Engineer: The target is the Lcl C-terminal domain-containing protein from Leptospira.

Target sequence: MKWGRVFLPWFFLGVLSVNAYTGPFTNIGDGTVLDQKSGLVWQRCASGQGSAGDSYTDCSVGAANAVAWTAALAYCNSLNLGGGGWRLPSVKELVSLVDYSKTASPFINQTFFPNAADSYWTSTTHPSGSYKFQAYQVIFTSGTYDTFDKATSAVRVRCVR

Starting minibinder sequence: QRKSIREIMEEVLEEMRNDPDDPFYKDPGLAEDLEAFKEALAAADPDLSPVELVIKFAGQGKFAEYFIDRLEERLQ

Co-folded model of the target and the binder:
Amino acid sequence: MKWGRVFLPWFFLGVLSVNAYTGPFTNIGDGTVLDQKSGLVWQRCASGQGSAGDSYTDCSVGAANAVAWTAALAYCNSLNLGGGGWRLPSVKELVSLVDYSKTASPFINQTFFPNAADSYWTSTTHPSGSYKFQAYQVIFTSGTYDTFDKATSAVRVRCVR
Amino acid sequence: QRKSIREIMEEVLEEMRNDPDDPFYKDPGLAEDLEAFKEALAAADPDLSPVELVIKFAGQGKFAEYFIDRLEERLQ
Repeated sequence: MKWGRVFLPWFFLGVLSVNAYTGPFTNIGDGTVLDQKSGLVWQRCASGQGSAGDSYTDCSVGAANAVAWTAALAYCNSLNLGGGGWRLPSVKELVSLVDYSKTASPFINQTFFPNAADSYWTSTTHPSGSYKFQAYQVIFTSGTYDTFDKATSAVRVRCVR
Repeated sequence: QRKSIREIMEEVLEEMRNDPDDPFYKDPGLAEDLEAFKEALAAADPDLSPVELVIKFAGQGKFAEYFIDRLEERLQ
């Protein structure tokens, strides 16, 4: 008898998340964000942004670091933020943050990832051996990804664990 | 519990020295560069950040290319 009431609220929520939705997310409050769908924990503010003194509220303190790929690997490997175990995300993982439900750039949920713009390194190298000097970046400005020269200090960093 | 970047870099240099199949051995002049890198790393300012430490050793000639390649493998 009471099945219809239970299904309607749940059904609405399920339908809205089917194709272009990211999250749901939880702001942990220590500078980290849980992606409840994947179980991954993300850095809330990119490398160089945010402060523990401001509880990483809007990532407005400082400025995003743009670094070469090997430095991005070293940064995430050594990060201690709510604990250790951080790494540079794969292209597949970082693309999972691209929010295609948005109608304006940047294509990422800025409630959970405030002040996020431009491109971010991934740990995924170019698949061709002739192009091992390149790795993938995710471009939140356009919601796309492309390869880029590992040696160029022009790409931002957001770690995952 | 995770090793520091300095410790990882020290291990990579030692692994390269002891691996006769490492590509850097194709250039016999680079063995001296390897030893110079080990000495420079031991003398490096202990307060350098992980990023600053990597940058300090990147771009230091041909040996650095081999070193960075191996370091990247270790950090992934």

Analyst: Every structure and binding change here is computed from a model of each variant's interface, not measured.

Engineer: The binder's last residue, Gln76, touches target Trp69 and Leu73 and hydrogen-bonds to the backbone of Ser123. What happens to binding with p.Gln76Tyr?

Analyst: It is predicted to deteriorate, so the starting design stays. The candidate cannot be placed reliably on the target. A rigid ring may fit this spot less easily than a flexible chain.

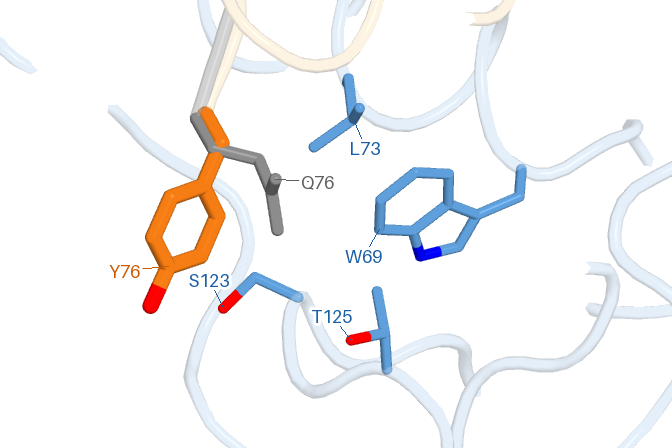
The p.Gln76Tyr site with target Trp69, Leu73, Ser123 and Thr125, showing the old side chain in gray, the new one in orange and target residues in blue. These views use one predicted model apiece and draw its polar contacts as dashes; some don't hold up in repeat predictions, and the text doesn't count them.

Engineer: Leu75, in the binder's fourth helix, lies against target Leu73, Ala74 and Asn77. Is p.Leu75Phe stronger or weaker than the incumbent?

Analyst: Much weaker, by prediction, with no dependable bound arrangement. Phenylalanine is still hydrophobic, but probably too broad to nestle against this target helix.

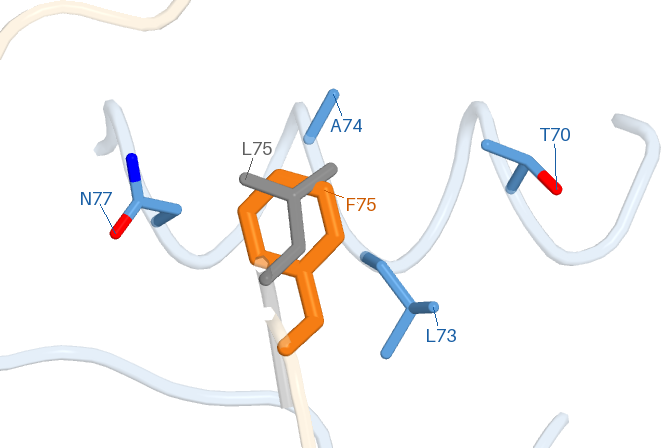
The p.Leu75Phe site with target Thr70, Leu73, Ala74 and Asn77.

Engineer: Val51, in the binder's third helix, contacts target Tyr75. Does p.Val51Ile make it stick better?

Analyst: Yes, predicted binding improves, and this becomes the incumbent. Ile51 keeps Tyr75 and also reaches target Asn65, Val67 and Ala71, so the extra carbon likely fills a largely hydrophobic patch more fully. Elsewhere, binder Pro50 gains contact with target Ala74, while binder Ile5 loses target Asn77.

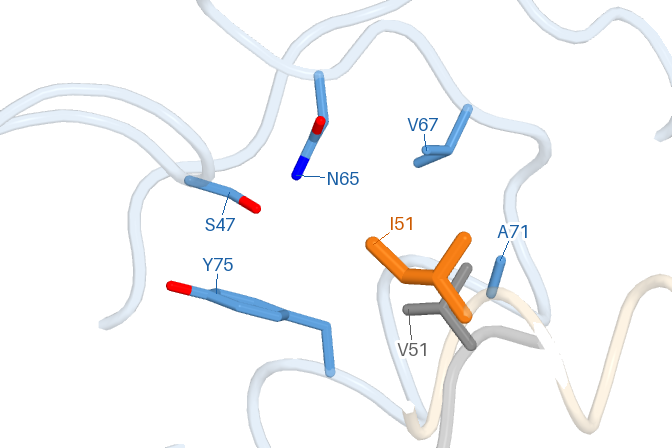
The p.Val51Ile site with target Ser47, Asn65, Val67, Ala71 and Tyr75.

Engineer: Binder Ile55, in the third helix, has no consistent target partner, while Gln76 has its contacts with target Trp69, Leu73 and Ser123. Which way does affinity move with p.Ile55Gln+p.Gln76Met?

Analyst: Upward, in the prediction, and both mutations are carried forward. Gln55 only grazes target Ser153. Met76 gives up the Ser123 hydrogen bond but stays against Trp69 and Leu73, nonpolar neighbours that plausibly suit a flexible hydrophobic chain. Since the mutations arrive together, neither can take the credit alone.

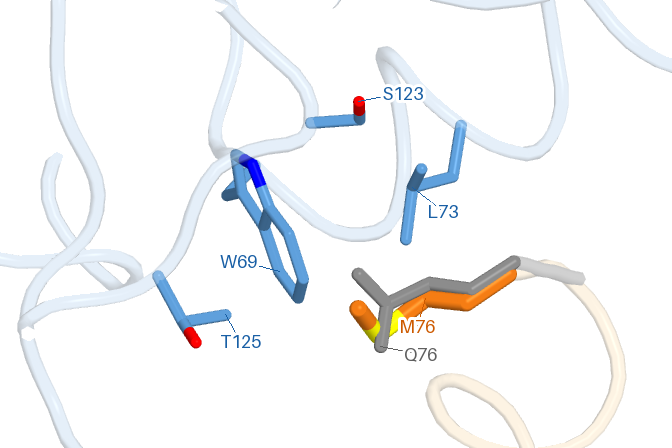
The p.Gln76Met site with target Trp69, Leu73, Ser123 and Thr125.

Engineer: Ile8, in the binder's first helix, just brushes target Asn77. Does p.Ile8Phe leave binding intact?

Analyst: No, predicted binding is badly impaired, and the model finds no convincing complex. So faint a contact hardly explains that. The ring might instead disturb how the binder's own helices fit together.

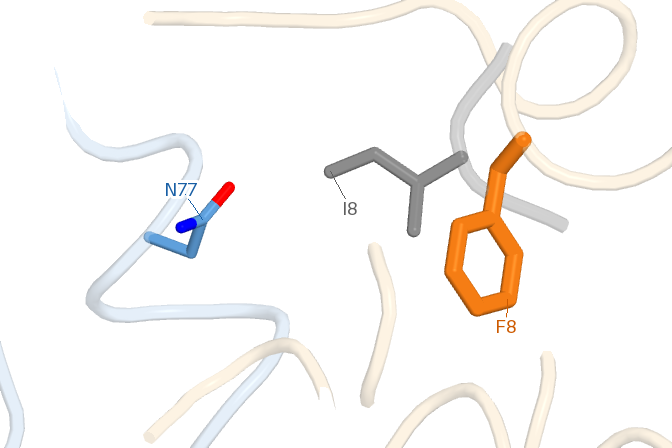
The p.Ile8Phe variant overlaid on the earlier design's pose, with target Asn77.

Engineer: Arg2, in the binder's opening loop, hydrogen-bonds to the backbones of target Asn77 and Trp86 and rests against Asn77 and Gly85. What does p.Arg2Tyr do to binding?

Analyst: Predicted binding stays about level, and the incumbent is kept. Tyr2 loses those contacts and merely skims target Ser78, while target Ala71 trades binder Ile51 for Gln55. The arginine's hydrogen bonds apparently add little, perhaps because water competes for them at the rim of the interface.

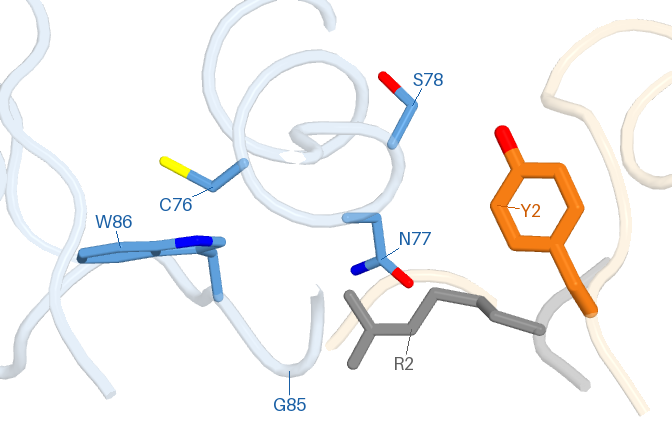
The p.Arg2Tyr site with target Cys76, Asn77, Ser78, Gly85 and Trp86.

Engineer: Binder Gln55 has only its glancing contact with target Ser153. Is p.Gln55Phe a stronger or weaker binder?

Analyst: It is predicted to be far weaker. Phe55 finds no lasting partner on the target, so contacts say little about why. A bulky ring may be hard to accommodate where a slimmer chain fits.

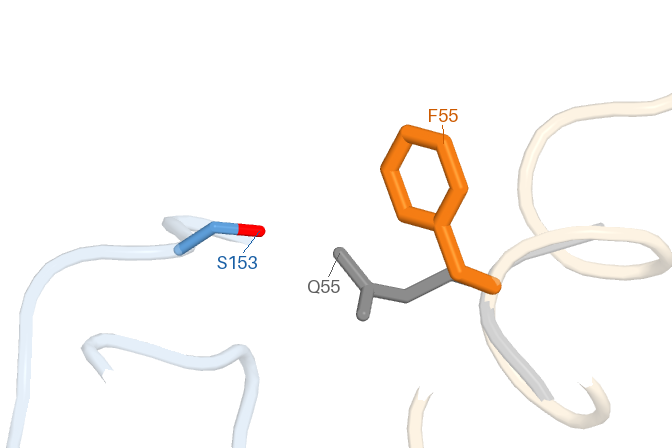
The p.Gln55Phe site with target Ser153.

Engineer: Val54, in the binder's third helix, sits against target Thr70 and Ala71. Does p.Val54Ala improve its hold?

Analyst: No, predicted binding becomes much worse, and the binder's placement turns uncertain. Removing two methyl groups probably leaves a gap over target side chains too short to fill it.

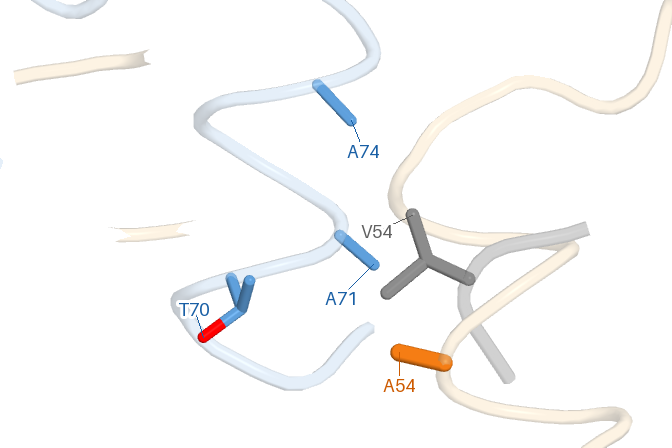
The p.Val54Ala variant overlaid on the earlier design's pose, with target Thr70, Ala71 and Ala74.

Engineer: In the incumbent, Ile5 of the first helix touches target Ala74 and Asn77. Where does affinity go with p.Ile5Trp?

Analyst: Sharply downward, by prediction, with no trustworthy docking. Small Ala74 lets the binder approach closely, and tryptophan's double ring may prevent that approach.

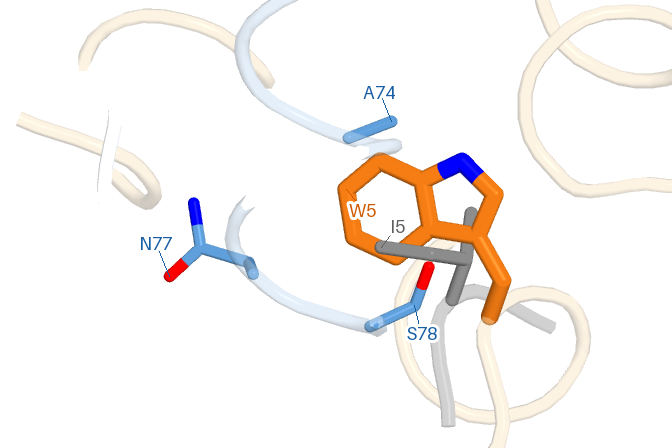
The p.Ile5Trp site with target Ala74, Asn77 and Ser78.

Engineer: Binder Ile51 contacts target Asn65, Val67, Ala71 and Tyr75, and Ile68, in the fourth helix, contacts target Thr70. Does binding hold up under p.Ile51Met+p.Ile68Tyr?

Analyst: No, it is predicted to weaken, so neither is kept. Both new residues retain the old partners, and binder Val54 and Gln55 even gain target Ala74 and Ala71, respectively. The contacts don't account for the decline, and either mutation could be responsible.

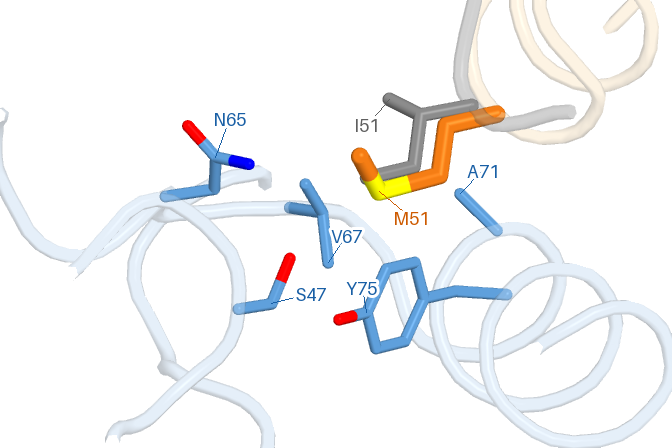
The p.Ile51Met site with target Ser47, Asn65, Val67, Ala71 and Tyr75.

Engineer: Glu72, in the binder's fourth helix, lies against target Trp69, Thr70 and Leu73, hydrogen-bonds to Thr70 and forms a salt bridge with Lys150. What happens with p.Glu72Phe?

Analyst: Predicted binding deteriorates severely, and no reliable complex emerges. Phenylalanine can supply neither the negative charge nor the hydrogen bond. Their loss is a likely cause, though added bulk could contribute.

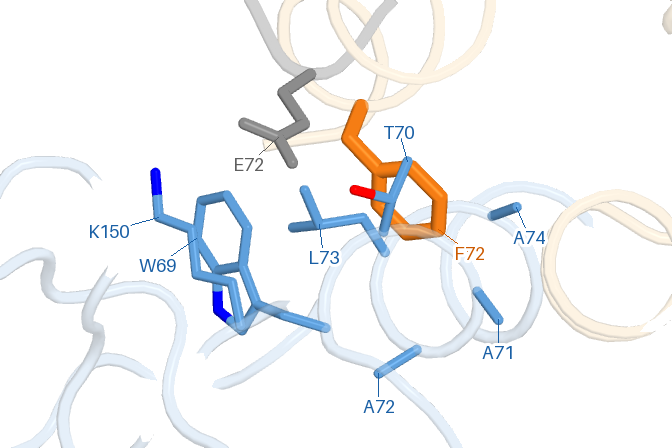
The p.Glu72Phe variant overlaid on the earlier design's pose, with target Trp69, Thr70, Leu73 and Lys150 among the residues drawn.

Engineer: Binder Ile51 still spans target Asn65, Val67, Ala71 and Tyr75. Is p.Ile51Val, restoring the original residue, stronger or weaker than the incumbent?

Analyst: Far weaker in the prediction, and its position on the target is doubtful. Valine presumably falls short of the patch isoleucine covers. Isoleucine is thus favored both with and without Gln55 and Met76.

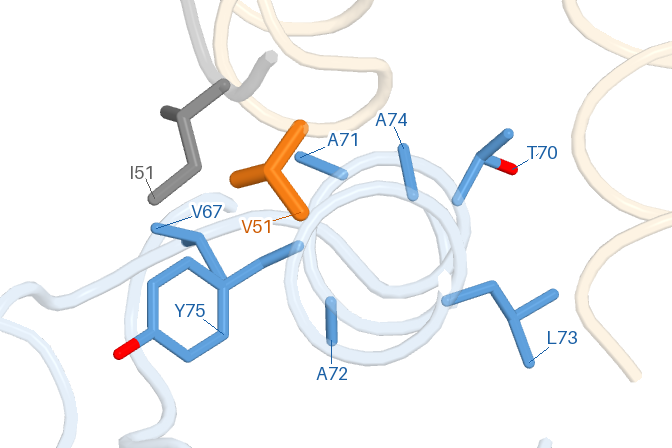
The p.Ile51Val variant overlaid on the earlier design's pose, with target Val67, Ala71 and Tyr75 among the residues drawn.

Engineer: Ala58, in the loop after the binder's third helix, makes no regular contact with the target. Does p.Ala58Met help it stick?

Analyst: Yes, modelled binding improves, making this the incumbent. Met58 reaches target Ala68 and Ala151, probably covering nonpolar surface that alanine cannot reach. Binder Gln55 also gains a hydrogen bond to the backbone of target Ala68 and a contact with Ala71, which may share in the benefit.

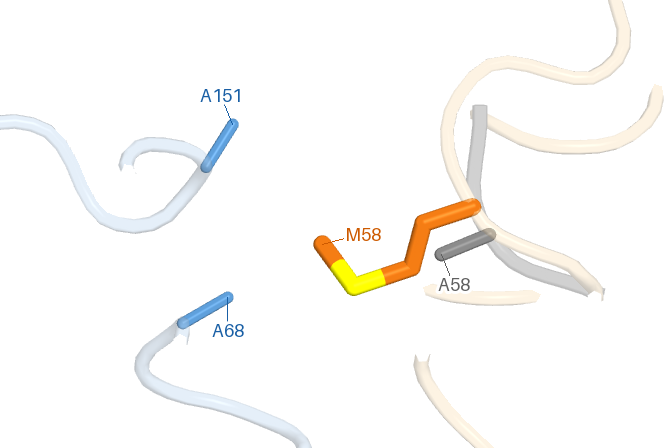
The p.Ala58Met site with target Ala68 and Ala151.

Engineer: Binder Ile8 still only brushes target Asn77. In which direction does p.Ile8Asp move affinity?

Analyst: Downward, as predicted, so isoleucine stays. Asp8 has no stable target contact, and binder Leu75 swaps its packing against target Asn77 for a hydrogen bond from its own backbone. With both a ring and a charge faring poorly, Ile8 may serve mainly to support the binder's fold.

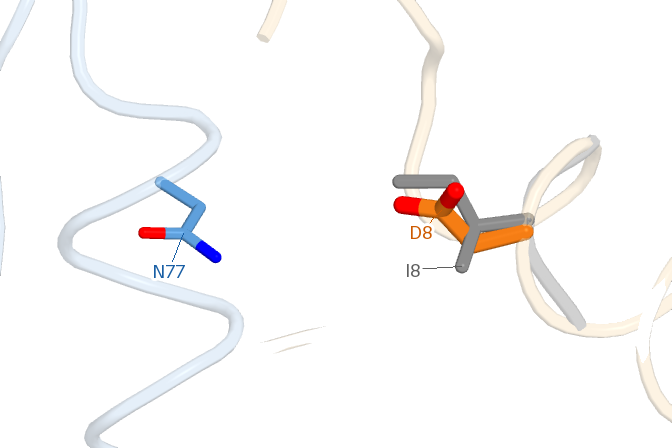
The p.Ile8Asp site with target Asn77.

Engineer: Binder Leu75 rests on target Leu73, Ala74 and Asn77. Does p.Leu75Ile preserve binding?

Analyst: No, predicted binding is impaired, and leucine is retained. Ile75 touches the same residues, and binder Arg2 even gains contacts with target Asn77 and Gly85, including a hydrogen bond to Asn77. That doesn't explain the drop. Shape might, since isoleucine branches closer to the backbone and could sit less comfortably here.

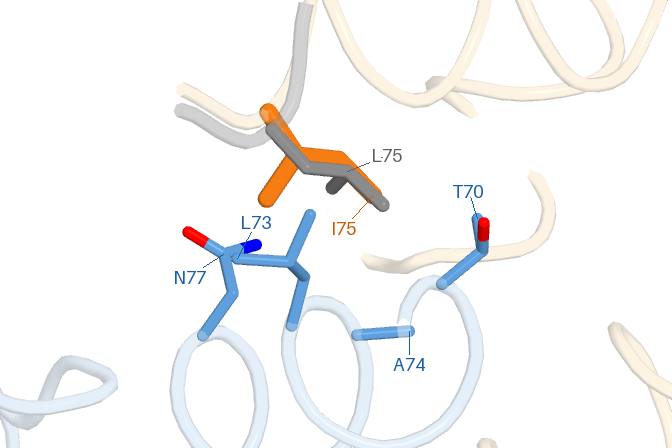
The p.Leu75Ile site with target Thr70, Leu73, Ala74 and Asn77.

Engineer: Binder Val54 still contacts target Thr70 and Ala71. What happens to binding with p.Val54Ala now that Met58 is present?

Analyst: It is again predicted to deteriorate greatly, and the incumbent stands. Ala54 keeps Ala71 but loses Thr70, while binder Arg2 picks up target Gly85. This supports the inference that valine fills needed space, which Met58 cannot make up for.

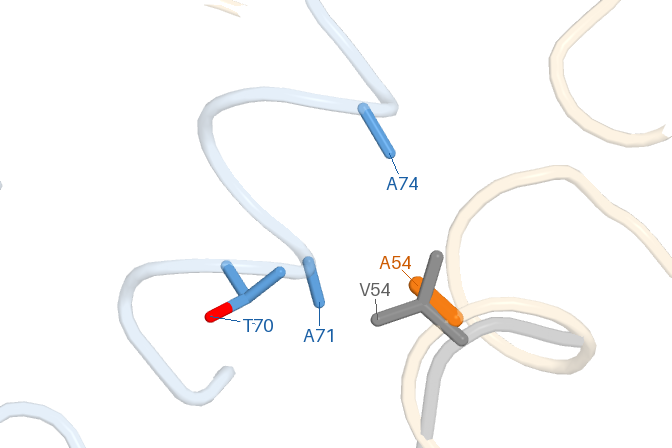
The p.Val54Ala site with target Thr70, Ala71 and Ala74.

Engineer: Which design comes out best overall?

Analyst: The one carrying p.Val51Ile+p.Ile55Gln+p.Ala58Met+p.Gln76Met. It is predicted to bind far better than the starting design, and its interface is modelled with confidence.

Its sequence is: QRKSIREIMEEVLEEMRNDPDDPFYKDPGLAEDLEAFKEALAAADPDLSPIELVQKFMGQGKFAEYFIDRLEERLM

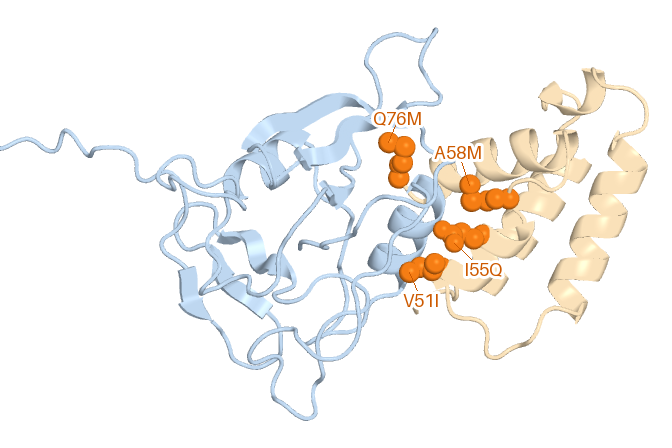
The whole final complex, with the target in pale blue, the binder in pale orange and side chains that differ from the start as orange spheres.

Engineer: What does this target want from a binder?

Analyst: The predictions favor closely fitted aliphatic side chains along the target helix from Trp69 to Ser78. On the binder, that means Ile51 by target Val67, Ala71 and Tyr75, Val54 over Thr70 and Ala71, Leu75 against Leu73, Ala74 and Asn77, and Ile5 by Ala74 and Asn77. Binder Met58 extends the coverage to target Ala68 and Ala151.

They also favor binder Glu72, whose charge pairs with target Lys150. Binder Gln55, hydrogen-bonded to the target's Ala68 backbone, and Met76, against target Trp69 and Leu73, are favored as a pair, while Arg2 looks replaceable.

They argue against shrinking binder positions 51 or 54, swapping Leu75 for isoleucine, or placing aspartate at 8. Aromatic rings fare poorly at binder positions 5, 8, 55, 72, 75 and 76, which suggests that the shape of a side chain matters here as well as its hydrophobicity.